Scientist: The target is an ABC transporter substrate-binding protein from Alphaproteobacteria.

Target sequence: MFIYNKMLVPEAQQPKSFAQFANLAQENRARWRNKLTSYGAHNGGFGYSANFGFVQKHGDQAWEWFKQIAPAQPRWERSGGPMTEKVTSGEYAAGWFVSAITFWPRLNDPARARVLGWNFIEDGQLVILRGMAIPKGARNVNAAKLMLDYIASAEGQRAFGRGGLTPARPDIRPGEGIRHTFSSISEAVGGEKNIAFIDYNPAMLEQYQPFIDRWKQAYGVS

Starting minibinder: MKESFKKLLEVMIEVMQEFGDEDEGFSLIEKMIKYLERNGKKYEDVTDDDLVEIKKELEEFAS

Computed backbone of the complex, before any changes:
């Protein structure tokens, strides 16, 4: 999702789609120099997963959008906590591909809620399809299955939602500390066609180094 | 057993809120299981002291 400082970003410049965001970043590249933030694809698992999933959805168009953003010289963070805090303080004006689990809990603070805005990415909202799957070659598979079975239960998924993660179960709805579910996000962006699924398929693993190299070229990262 | 899973899930969520992200969850589960294995424990044997130690290990991994 996008996040932004409501005091620094006028309503007309608050991003709702990635296409709009790329144009806004290009048009405002001097004003927003070093003021935009996201995960680096080279900095950790979610940064890679988010960028790979978005490129899988949009192909070459995603790379063109990244090149439009690059002149603003974005700042790459390793985690969502620092991103959210620096957007709150005004060190950053806005961020993209921000993780829900790090953002929603911080929004529970009324002082942060007065400063922070957000939007889902209308043309490619990232959703993790199998983020809790057991990897091939994992050890202790039976013990892991027990924990995953609990997480998949209604009680586990409600705890997920209250914590700021996105419940996938159709019988769980927003409310009682749960901000959003997969169904409510899908509705907000106009249907599943506008979801960029993060799916841990073999291509994601096989293409890791070539993807990182291309991502660094697009953003001018050394 | 159910109470242990609830407490372990709460620890995992707290680490994810501070340091982690949505796609690290299995790695955190794996770390918790490795802790239990090293200490000769099953899920039902988890104590509050274990939860404190597990949280520290998860924070070090996620940070």
């Amino acid at each position: 999702m996008f996040i932004y400082n409501k005091m620094l970003v006028p309503e007309a410049q608050q991003p709702k789609s990635f296409a709009q965001f790329a144009n806004l970043a290009q048009e405002n590249r001097a004003r927003w120099r070093n003021k935009l933030t996201s995960y680096g694809a080279h900095n950790g698992g979610f940064g890679y997963s988010a960028n790979f999933g978005f490129v899988q959805k949009h192909g070459d168009q995603a790379w063109e959008w990244f090149k439009q953003i690059a002149p603003a010289q974005p700042r790459w963070e390793r985690s969502g906590g620092p991103m959210t805090e620096k957007v709150t303080s005004g060190e950053y004006a806005a961020g993209w591909f921000v993780s829900a689990i790090t953002f929603w809990p911080r929004l529970n603070d009324p002082a942060r809620a007065r400063v922070l805005g957000w939007n889902f990415i209308e043309d490619g909202q990232l959703v993790i399809l199998r983020g809790m799957a057991i990897p091939k070659g994992a050890r202790n598979v039976n013990a892991a299955k027990l924990m995953l079975d609990y997480i998949a239960s209604a009680e586990g998924q409600r705890a997920f939602g209250r914590g700021g993660l996105t419940p996938a179960r159709p019988d769980i709805r927003p409310g009682e500390g749960i901000r959003h579910t997969f169904s409510s996000i899908s509705e907000a962006v106009g249907g599943e066609k506008n979801i960029a699924f993060i799916d841990y398929n073999p291509a994601m693993l096989e293409q890791y180094q070539p993807f990182i190299d291309r991502w660094k070229q697009a953003y001018g990262v050394s | 057993m159910k109470e242990s899973f609830k407490k372990l899930l709460e620890v995992m969520i707290e680490v994810m809120q501070e340091f982690g992200d949505e796609d690290e969850g299995f790695s955190l589960i794996e770390k918790m299981i490795k802790y239990l294995e090293r200490n000769g424990k099953k899920y039902e044997d988890v104590t509050d002291d274990d939860l404190v130690e597990i949280k520290k290990e998860l924070e070090e991994f996620a940070s």

Colleague: Every structure and binding outcome here comes from computed predictions, not measurements.

Scientist: How would you describe the impact of the first trial, p.Leu9Ala/p.Met12Gln/p.Phe26Val/p.Asn39His, on binding?

Colleague: Strongly negative, most likely, with no reliable pose. In the starting design, our reference, binder Leu9 in helix 1 rests against target Met147, Tyr150, Ile151, Gly156 and Phe160, while binder Phe26 in helix 2 covers target Ile134, Pro135 and Ala138. Shrinking both may remove too much hydrophobic surface, though no mutation is isolated.

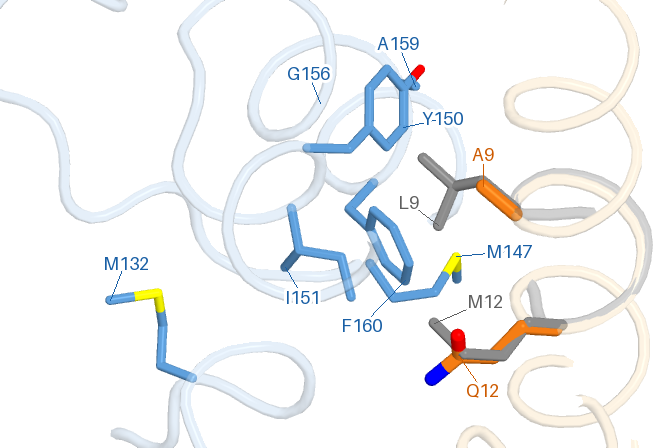
Binder p.Leu9Ala/p.Met12Gln near target Met147, Ile151 and Phe160, with old side chains gray, new ones orange and target residues blue. These views use one predicted model apiece and draw its polar contacts as dashes; some don't hold up in repeat predictions, and the text doesn't count them.

Scientist: What's the likely effect of p.Ile29Val?

Colleague: Likely no real change. This helix 2 side chain keeps target Ala144 and Met147 but releases Leu148, which binder Phe26 picks up. Neighbors seem able to compensate for the missing methyl group. The reference stays.

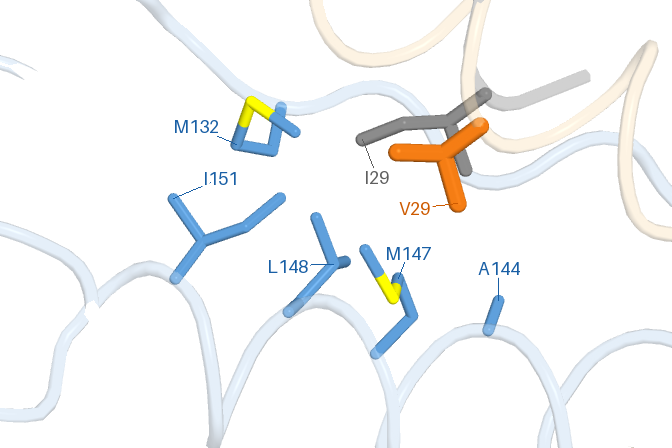
Binder p.Ile29Val with target Ala144, Met147 and Leu148.

Scientist: Does p.Lys6Asn/p.Glu22Asp reduce binding to the target?

Colleague: No, predicted binding holds, and the reference is unchanged. Binder Asn6 hydrogen-bonds to target Tyr150 and Glu155, which the lysine only grazed. In the loop after helix 1, the shorter Asp22 keeps target Ile101 and Ile128, loses Leu165 and hydrogen-bonds to Ser99. These changes may offset each other.

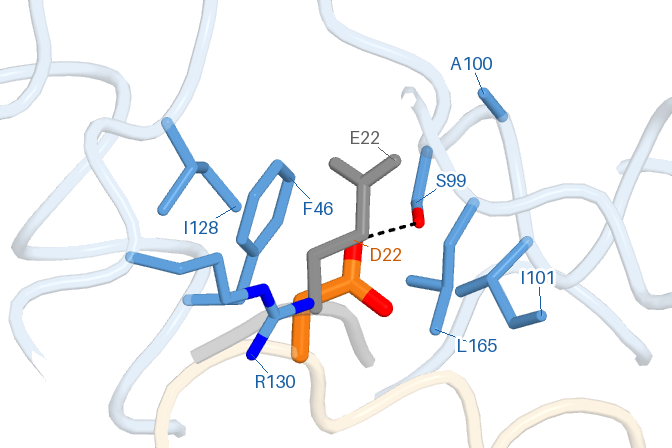
Binder p.Glu22Asp with target Ser99, Ile101, Ile128 and Leu165.

Scientist: How would you describe the impact of p.Leu8Ser/p.Glu22Val/p.Phe26Tyr/p.Glu37Leu?

Colleague: Very negative, most likely, and the pose becomes uncertain. Binder Glu22 and Phe26 carry substantial contacts in the reference, whereas Leu8 and Glu37 only brush target Met147 and Asn140, respectively. Any of these mutations could contribute.

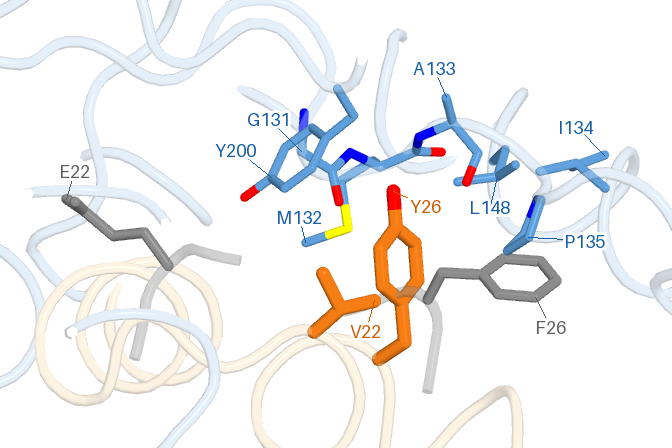
Binder p.Glu22Val/p.Phe26Tyr, overlaid on the reference pose, near target Met132, Ile134, Pro135 and Tyr200.

Scientist: What's the likely effect of p.Gly20Arg/p.Phe26Leu?

Colleague: Likely a large loss in binding. Binder Leu26 gives up the ring's packing against target Ile134, Pro135 and Ala138 and only skims Leu148. Loop position 20 stays marginal to target Ile101 and Thr102. The lost aromatic surface may matter, but so may glycine's backbone freedom.

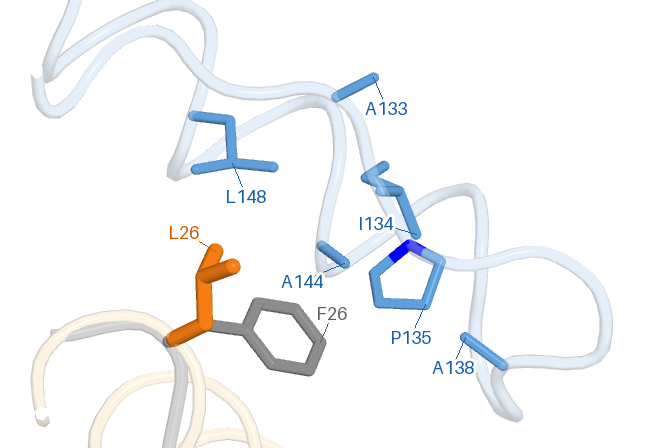
Binder p.Phe26Leu with target Ile134, Pro135, Ala138 and Leu148.

Scientist: Does p.Leu8Glu reduce binding?

Colleague: Yes, it is predicted to reduce it sharply, leaving no dependable pose. Binder Leu8 hardly meets target Met147, so contacts don't explain this. Perhaps a charge here disturbs the binder's own hydrophobic core.

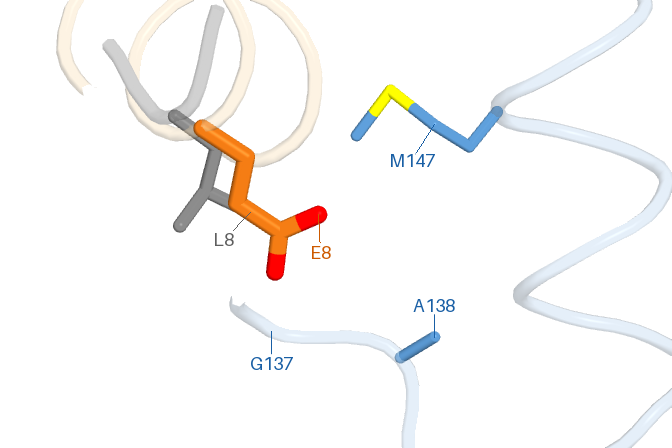
Binder p.Leu8Glu with target Gly137, Ala138 and Met147.

Scientist: And the impact of p.Ile13Leu/p.Glu37Leu?

Colleague: Strongly negative, most likely, again without a trustworthy pose. Binder Ile13 in helix 1 fits against target Ala159, Phe160 and Gly163, where leucine's different branching might sit poorly. However, p.Glu37Leu also appears in an earlier large loss, so either could be responsible.

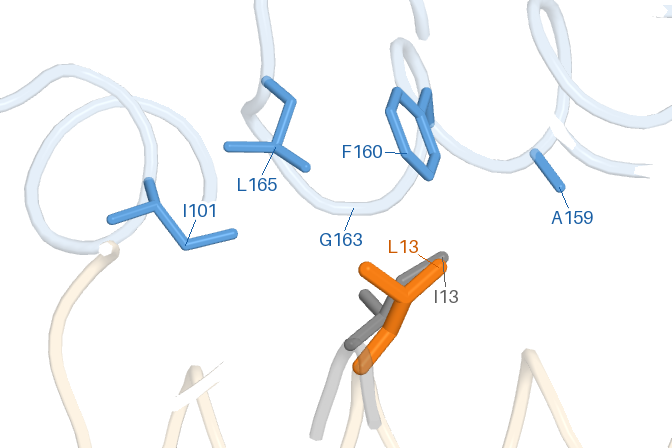
Binder p.Ile13Leu with target Ala159, Phe160 and Gly163.

Scientist: What's the likely effect of p.Tyr43Met?

Colleague: Likely a large loss. Binder Tyr43, in the loop after helix 2, lies against target Ala143 and Leu146 and hydrogen-bonds to the Ala143 backbone. Methionine holds no stable contact, suggesting that the rigid ring and its hydroxyl secure this edge. Binder Asp23 also loses its hydrogen bond to the backbone of target Phe46.

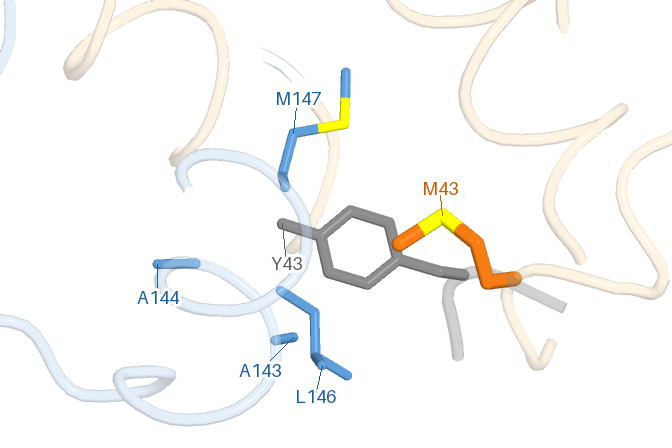
Binder p.Tyr43Met with target Ala143 and Leu146.

Scientist: Does p.Phe5Leu/p.Ala62Leu reduce binding?

Colleague: No, it increases predicted binding, and this becomes the reference. Binder Leu5 keeps target Met147 and Tyr150 while releasing Leu146. Binder Lys6 now packs against target Tyr150, and binder Leu8 replaces Leu9 against target Met147. The smaller side chain may let helix 1 settle differently, though Leu62 in helix 3, without a lasting target contact, could help indirectly.

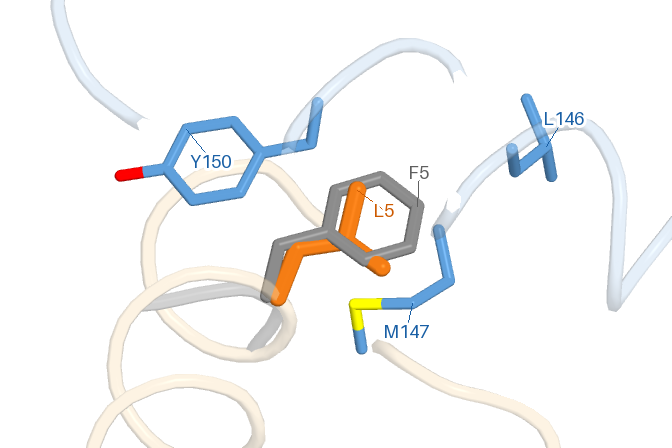
Binder p.Phe5Leu with target Leu146, Met147 and Tyr150.

Scientist: How would you describe the impact of p.Met1Tyr/p.Leu9Tyr/p.Gln17Ile/p.Glu37Trp?

Colleague: Very negative, most likely, with no convincing pose. Binder Tyr9 may crowd leucine's place beside target Gly156 and Phe160. Isoleucine also cannot reproduce binder Gln17's side-chain hydrogen bond to the backbone of target Gly163. Binder Met1's packing on target Leu146 and Glu37's bond to target Asn140 are at stake too, so the cause is unresolved.

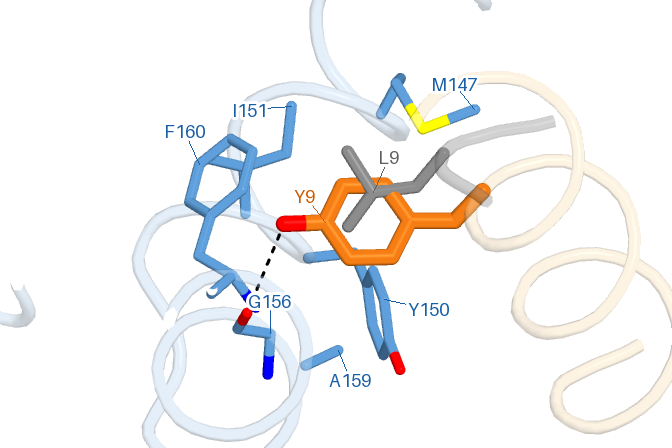
Binder p.Leu9Tyr with target Tyr150, Ile151, Gly156 and Phe160.

Scientist: What's the likely effect of p.Phe19Leu/p.Glu22Trp/p.Asp23Val/p.Ile33Val?

Colleague: Likely no real change, so the reference stays. Binder Trp22 trades glutamate's contacts around target Ser99 and Ile101 for packing against Arg130 and Met132. Binder Val23 loses aspartate's hydrogen bonds but stays against target Phe46 and Tyr200, and its backbone bonds to Arg130. New packing may replace polar contacts. Binder Leu19 has no stable contact, and Val33 releases target Ala144.

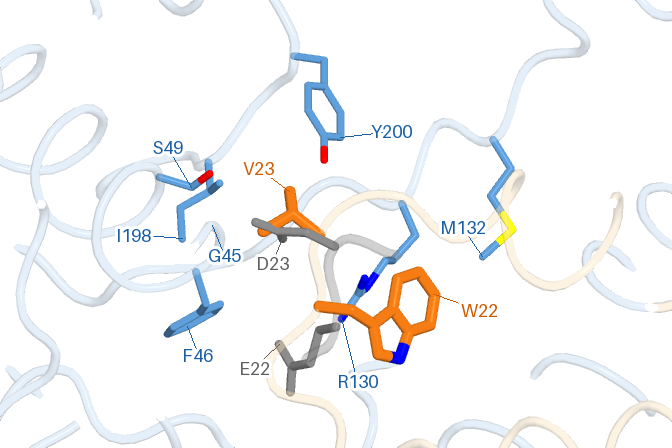
Binder p.Glu22Trp/p.Asp23Val with target Phe46, Arg130, Met132 and Tyr200.

Scientist: Does p.Lys2His/p.Gly20Lys/p.Ile33Met/p.Tyr43Met reduce binding?

Colleague: Yes, the predicted drop is large. Binder Met43 loses tyrosine's packing and hydrogen bond, and since that mutation is damaging alone, it may suffice. Binder His2 also turns a salt bridge with target Glu155 into a hydrogen bond, Met33 lets go of target Ala144, and Lys20 makes little contact.

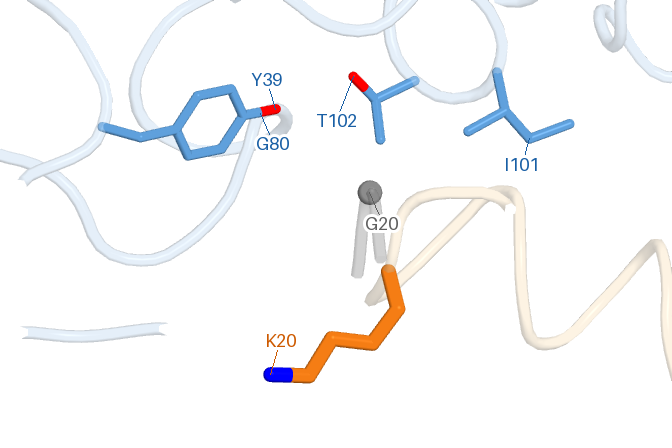
Binder p.Gly20Lys with target Tyr39, Gly80, Ile101 and Thr102.

Scientist: How would you describe the impact of p.Gly25Val?

Colleague: Positive, most likely, and it becomes the reference. Binder Gly25, early in helix 2, only grazes target Met132, whereas valine packs against Phe160, plausibly filling a hydrophobic gap. Nearby, binder Asp21 gains a hydrogen bond to target Tyr39 and packing against Tyr39 and Phe46.

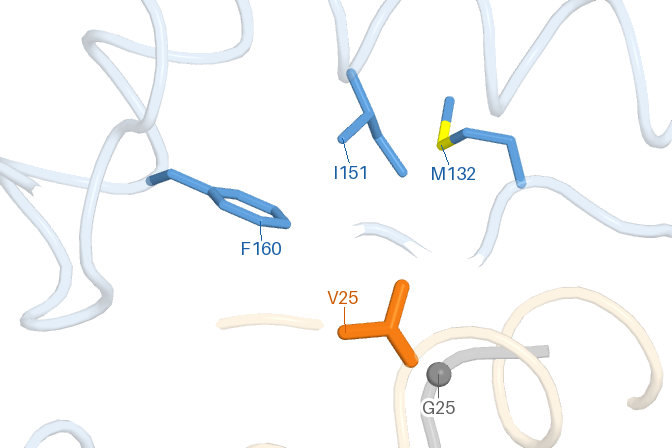
Binder p.Gly25Val with target Met132, Ile151 and Phe160.

Scientist: What's the likely effect of p.Met16Glu?

Colleague: Likely a loss in binding. This helix 1 side chain shifts from target Leu165 to Ile101. Both are nonpolar, so the carboxylate probably sheds water without finding a compensating partner.

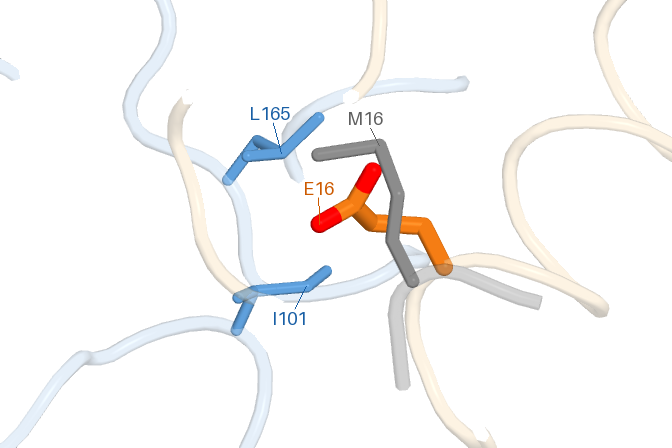
Binder p.Met16Glu with target Ile101 and Leu165.

Scientist: Does p.Val25Met/p.Phe26Tyr/p.Ile33Tyr/p.Tyr43Ile reduce binding?

Colleague: Yes, considerably, in the prediction. Binder Met25 keeps target Phe160, Tyr26 shifts from target Gly131 and Met132 toward Pro135, and Tyr33 loses target Ala144. Binder Ile43 retains only target Leu146, without the hydrogen bond to Ala143. That echoes the methionine result, though it isn't isolated here.

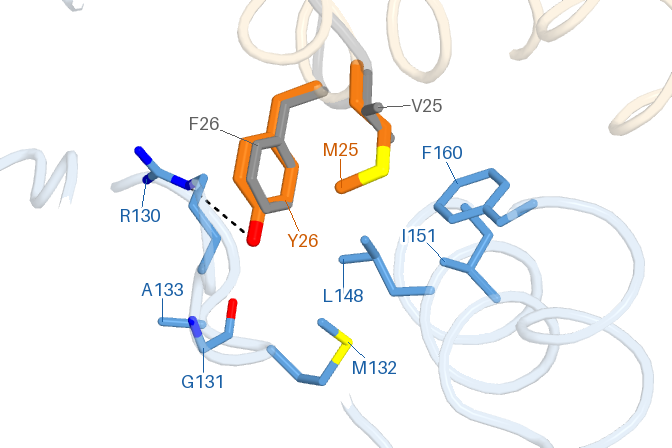
Binder p.Phe26Tyr/p.Val25Met with target Met132, Leu148 and Phe160.

Scientist: And the impact of p.Gln17Ile/p.Asp21Ser/p.Asp23Ser/p.Phe26Tyr?

Colleague: Strongly negative, most likely. Binder Ile17 loses hydrogen bonds to target Arg106 and Gly163, Ser21 detaches from target Tyr39 and Phe46, and Ser23 keeps only packing against target Tyr200. Binder Tyr26 moves to target Ile134 and Pro135. Stripping the polar network with little new packing probably leaves the loop poorly anchored.

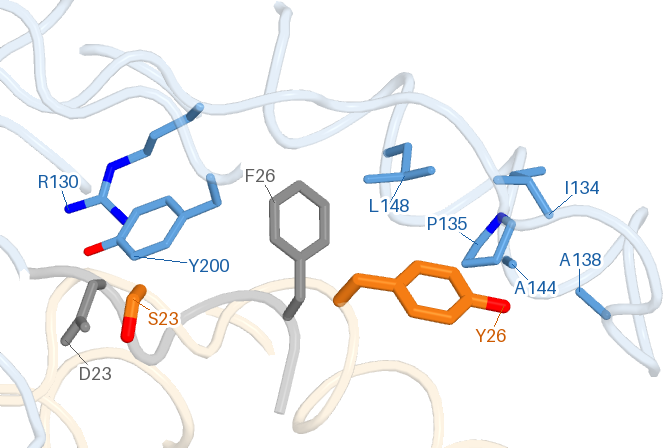
Binder p.Phe26Tyr/p.Asp23Ser with target Ile134, Pro135 and Tyr200.

Scientist: What's the likely effect of p.Leu9Ala/p.Asp21Gln/p.Phe26Tyr/p.Ile29Val?

Colleague: Likely no real change, and the reference stays. Binder Ala9 still reaches target Tyr150 and Phe160, while Tyr26 and Val29 both keep target Leu148. Binder Gln21 swaps its bond to target Tyr39 for bonds to the Phe46 and Arg78 backbones. So Ala9 and Tyr26, both seen in large losses, appear tolerable in this setting.

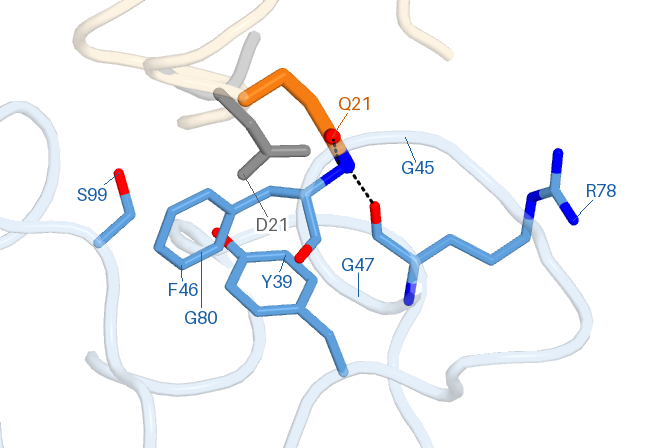
Binder p.Asp21Gln with target Tyr39, Phe46 and Arg78.

Scientist: Does p.Glu24Ala/p.Ile29Val/p.Glu30Met/p.Ile33Val reduce binding?

Colleague: No, it increases predicted binding, making this the reference. All are in helix 2. Binder Val29 adds target Ala144, and Val33 keeps target Ala143 and Ala144 but releases Asn140. Binder Ala24 makes no lasting contact and Met30 very little, while Met12 gains target Ile151 and Phe160. Smaller side chains may seat the helices better, but p.Ile29Val alone is neutral in an earlier trial, and removing the glutamates could also matter.

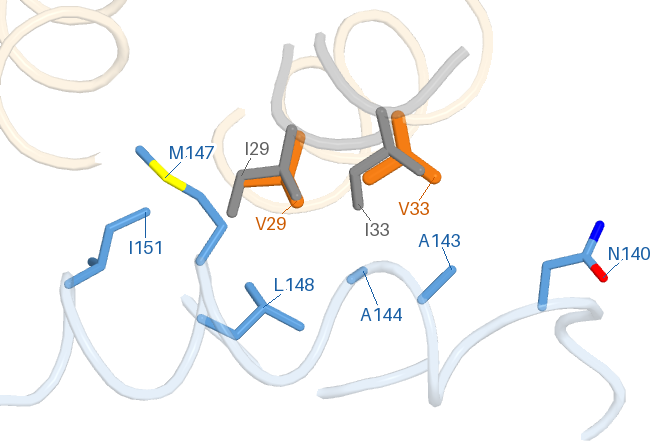
Binder p.Ile29Val/p.Ile33Val with target Ala143, Ala144, Met147 and Leu148.

Scientist: Which design is best overall?

Colleague: That last one, carrying p.Phe5Leu/p.Glu24Ala/p.Gly25Val/p.Ile29Val/p.Glu30Met/p.Ile33Val/p.Ala62Leu. It is predicted to bind far better than the start, with a confidently modelled interface.

Final sequence: MKESLKKLLEVMIEVMQEFGDEDAVFSLVMKMVKYLERNGKKYEDVTDDDLVEIKKELEEFLS

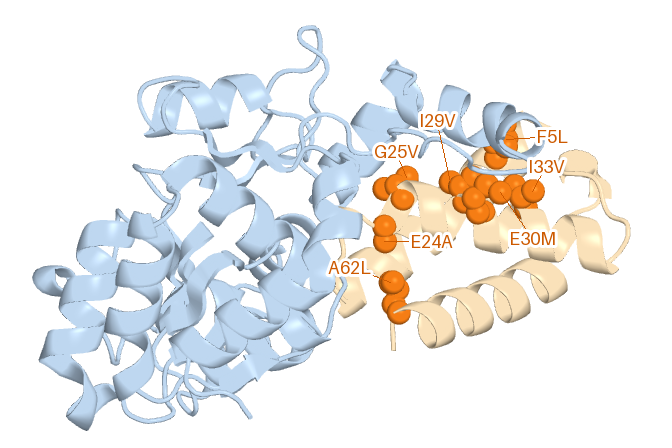
The final complex, with the target pale blue, the binder pale orange and side chains that differ from the start as orange spheres.

Scientist: So what does this target want from a binder?

Colleague: The predictions favor hydrophobic coverage of target Met147, Tyr150, Ile151 and Phe160 by helix 1, through binder Leu5, Leu8, Leu9, Met12, Ile13 and Met16. On helix 2, they favor valine over glycine at binder position 25 and an aromatic ring at 26, near target Pro135 and Leu148. Compact valines at 29 and 33 suit the surface around target Ala143 and Ala144.

Binder Tyr43 is worth keeping beside target Leu146, although its hydrogen bond is absent from the final model. Polar anchors complete the interface: binder Lys2 pairs with target Glu155, Gln17 with the target Gly163 backbone, Asp21 with target Arg78, Glu22 with the target Ala100 and Ile101 backbones, and Asp23 with target Ser49.

The predictions argue against glutamate at binder positions 8 and 16, replacing Tyr43 with an aliphatic residue, and removing the loop's hydrogen bonds without supplying new packing. Replacing binder Gly20, Gln17 or Glu37 also looks risky, though that evidence comes only from combined mutations.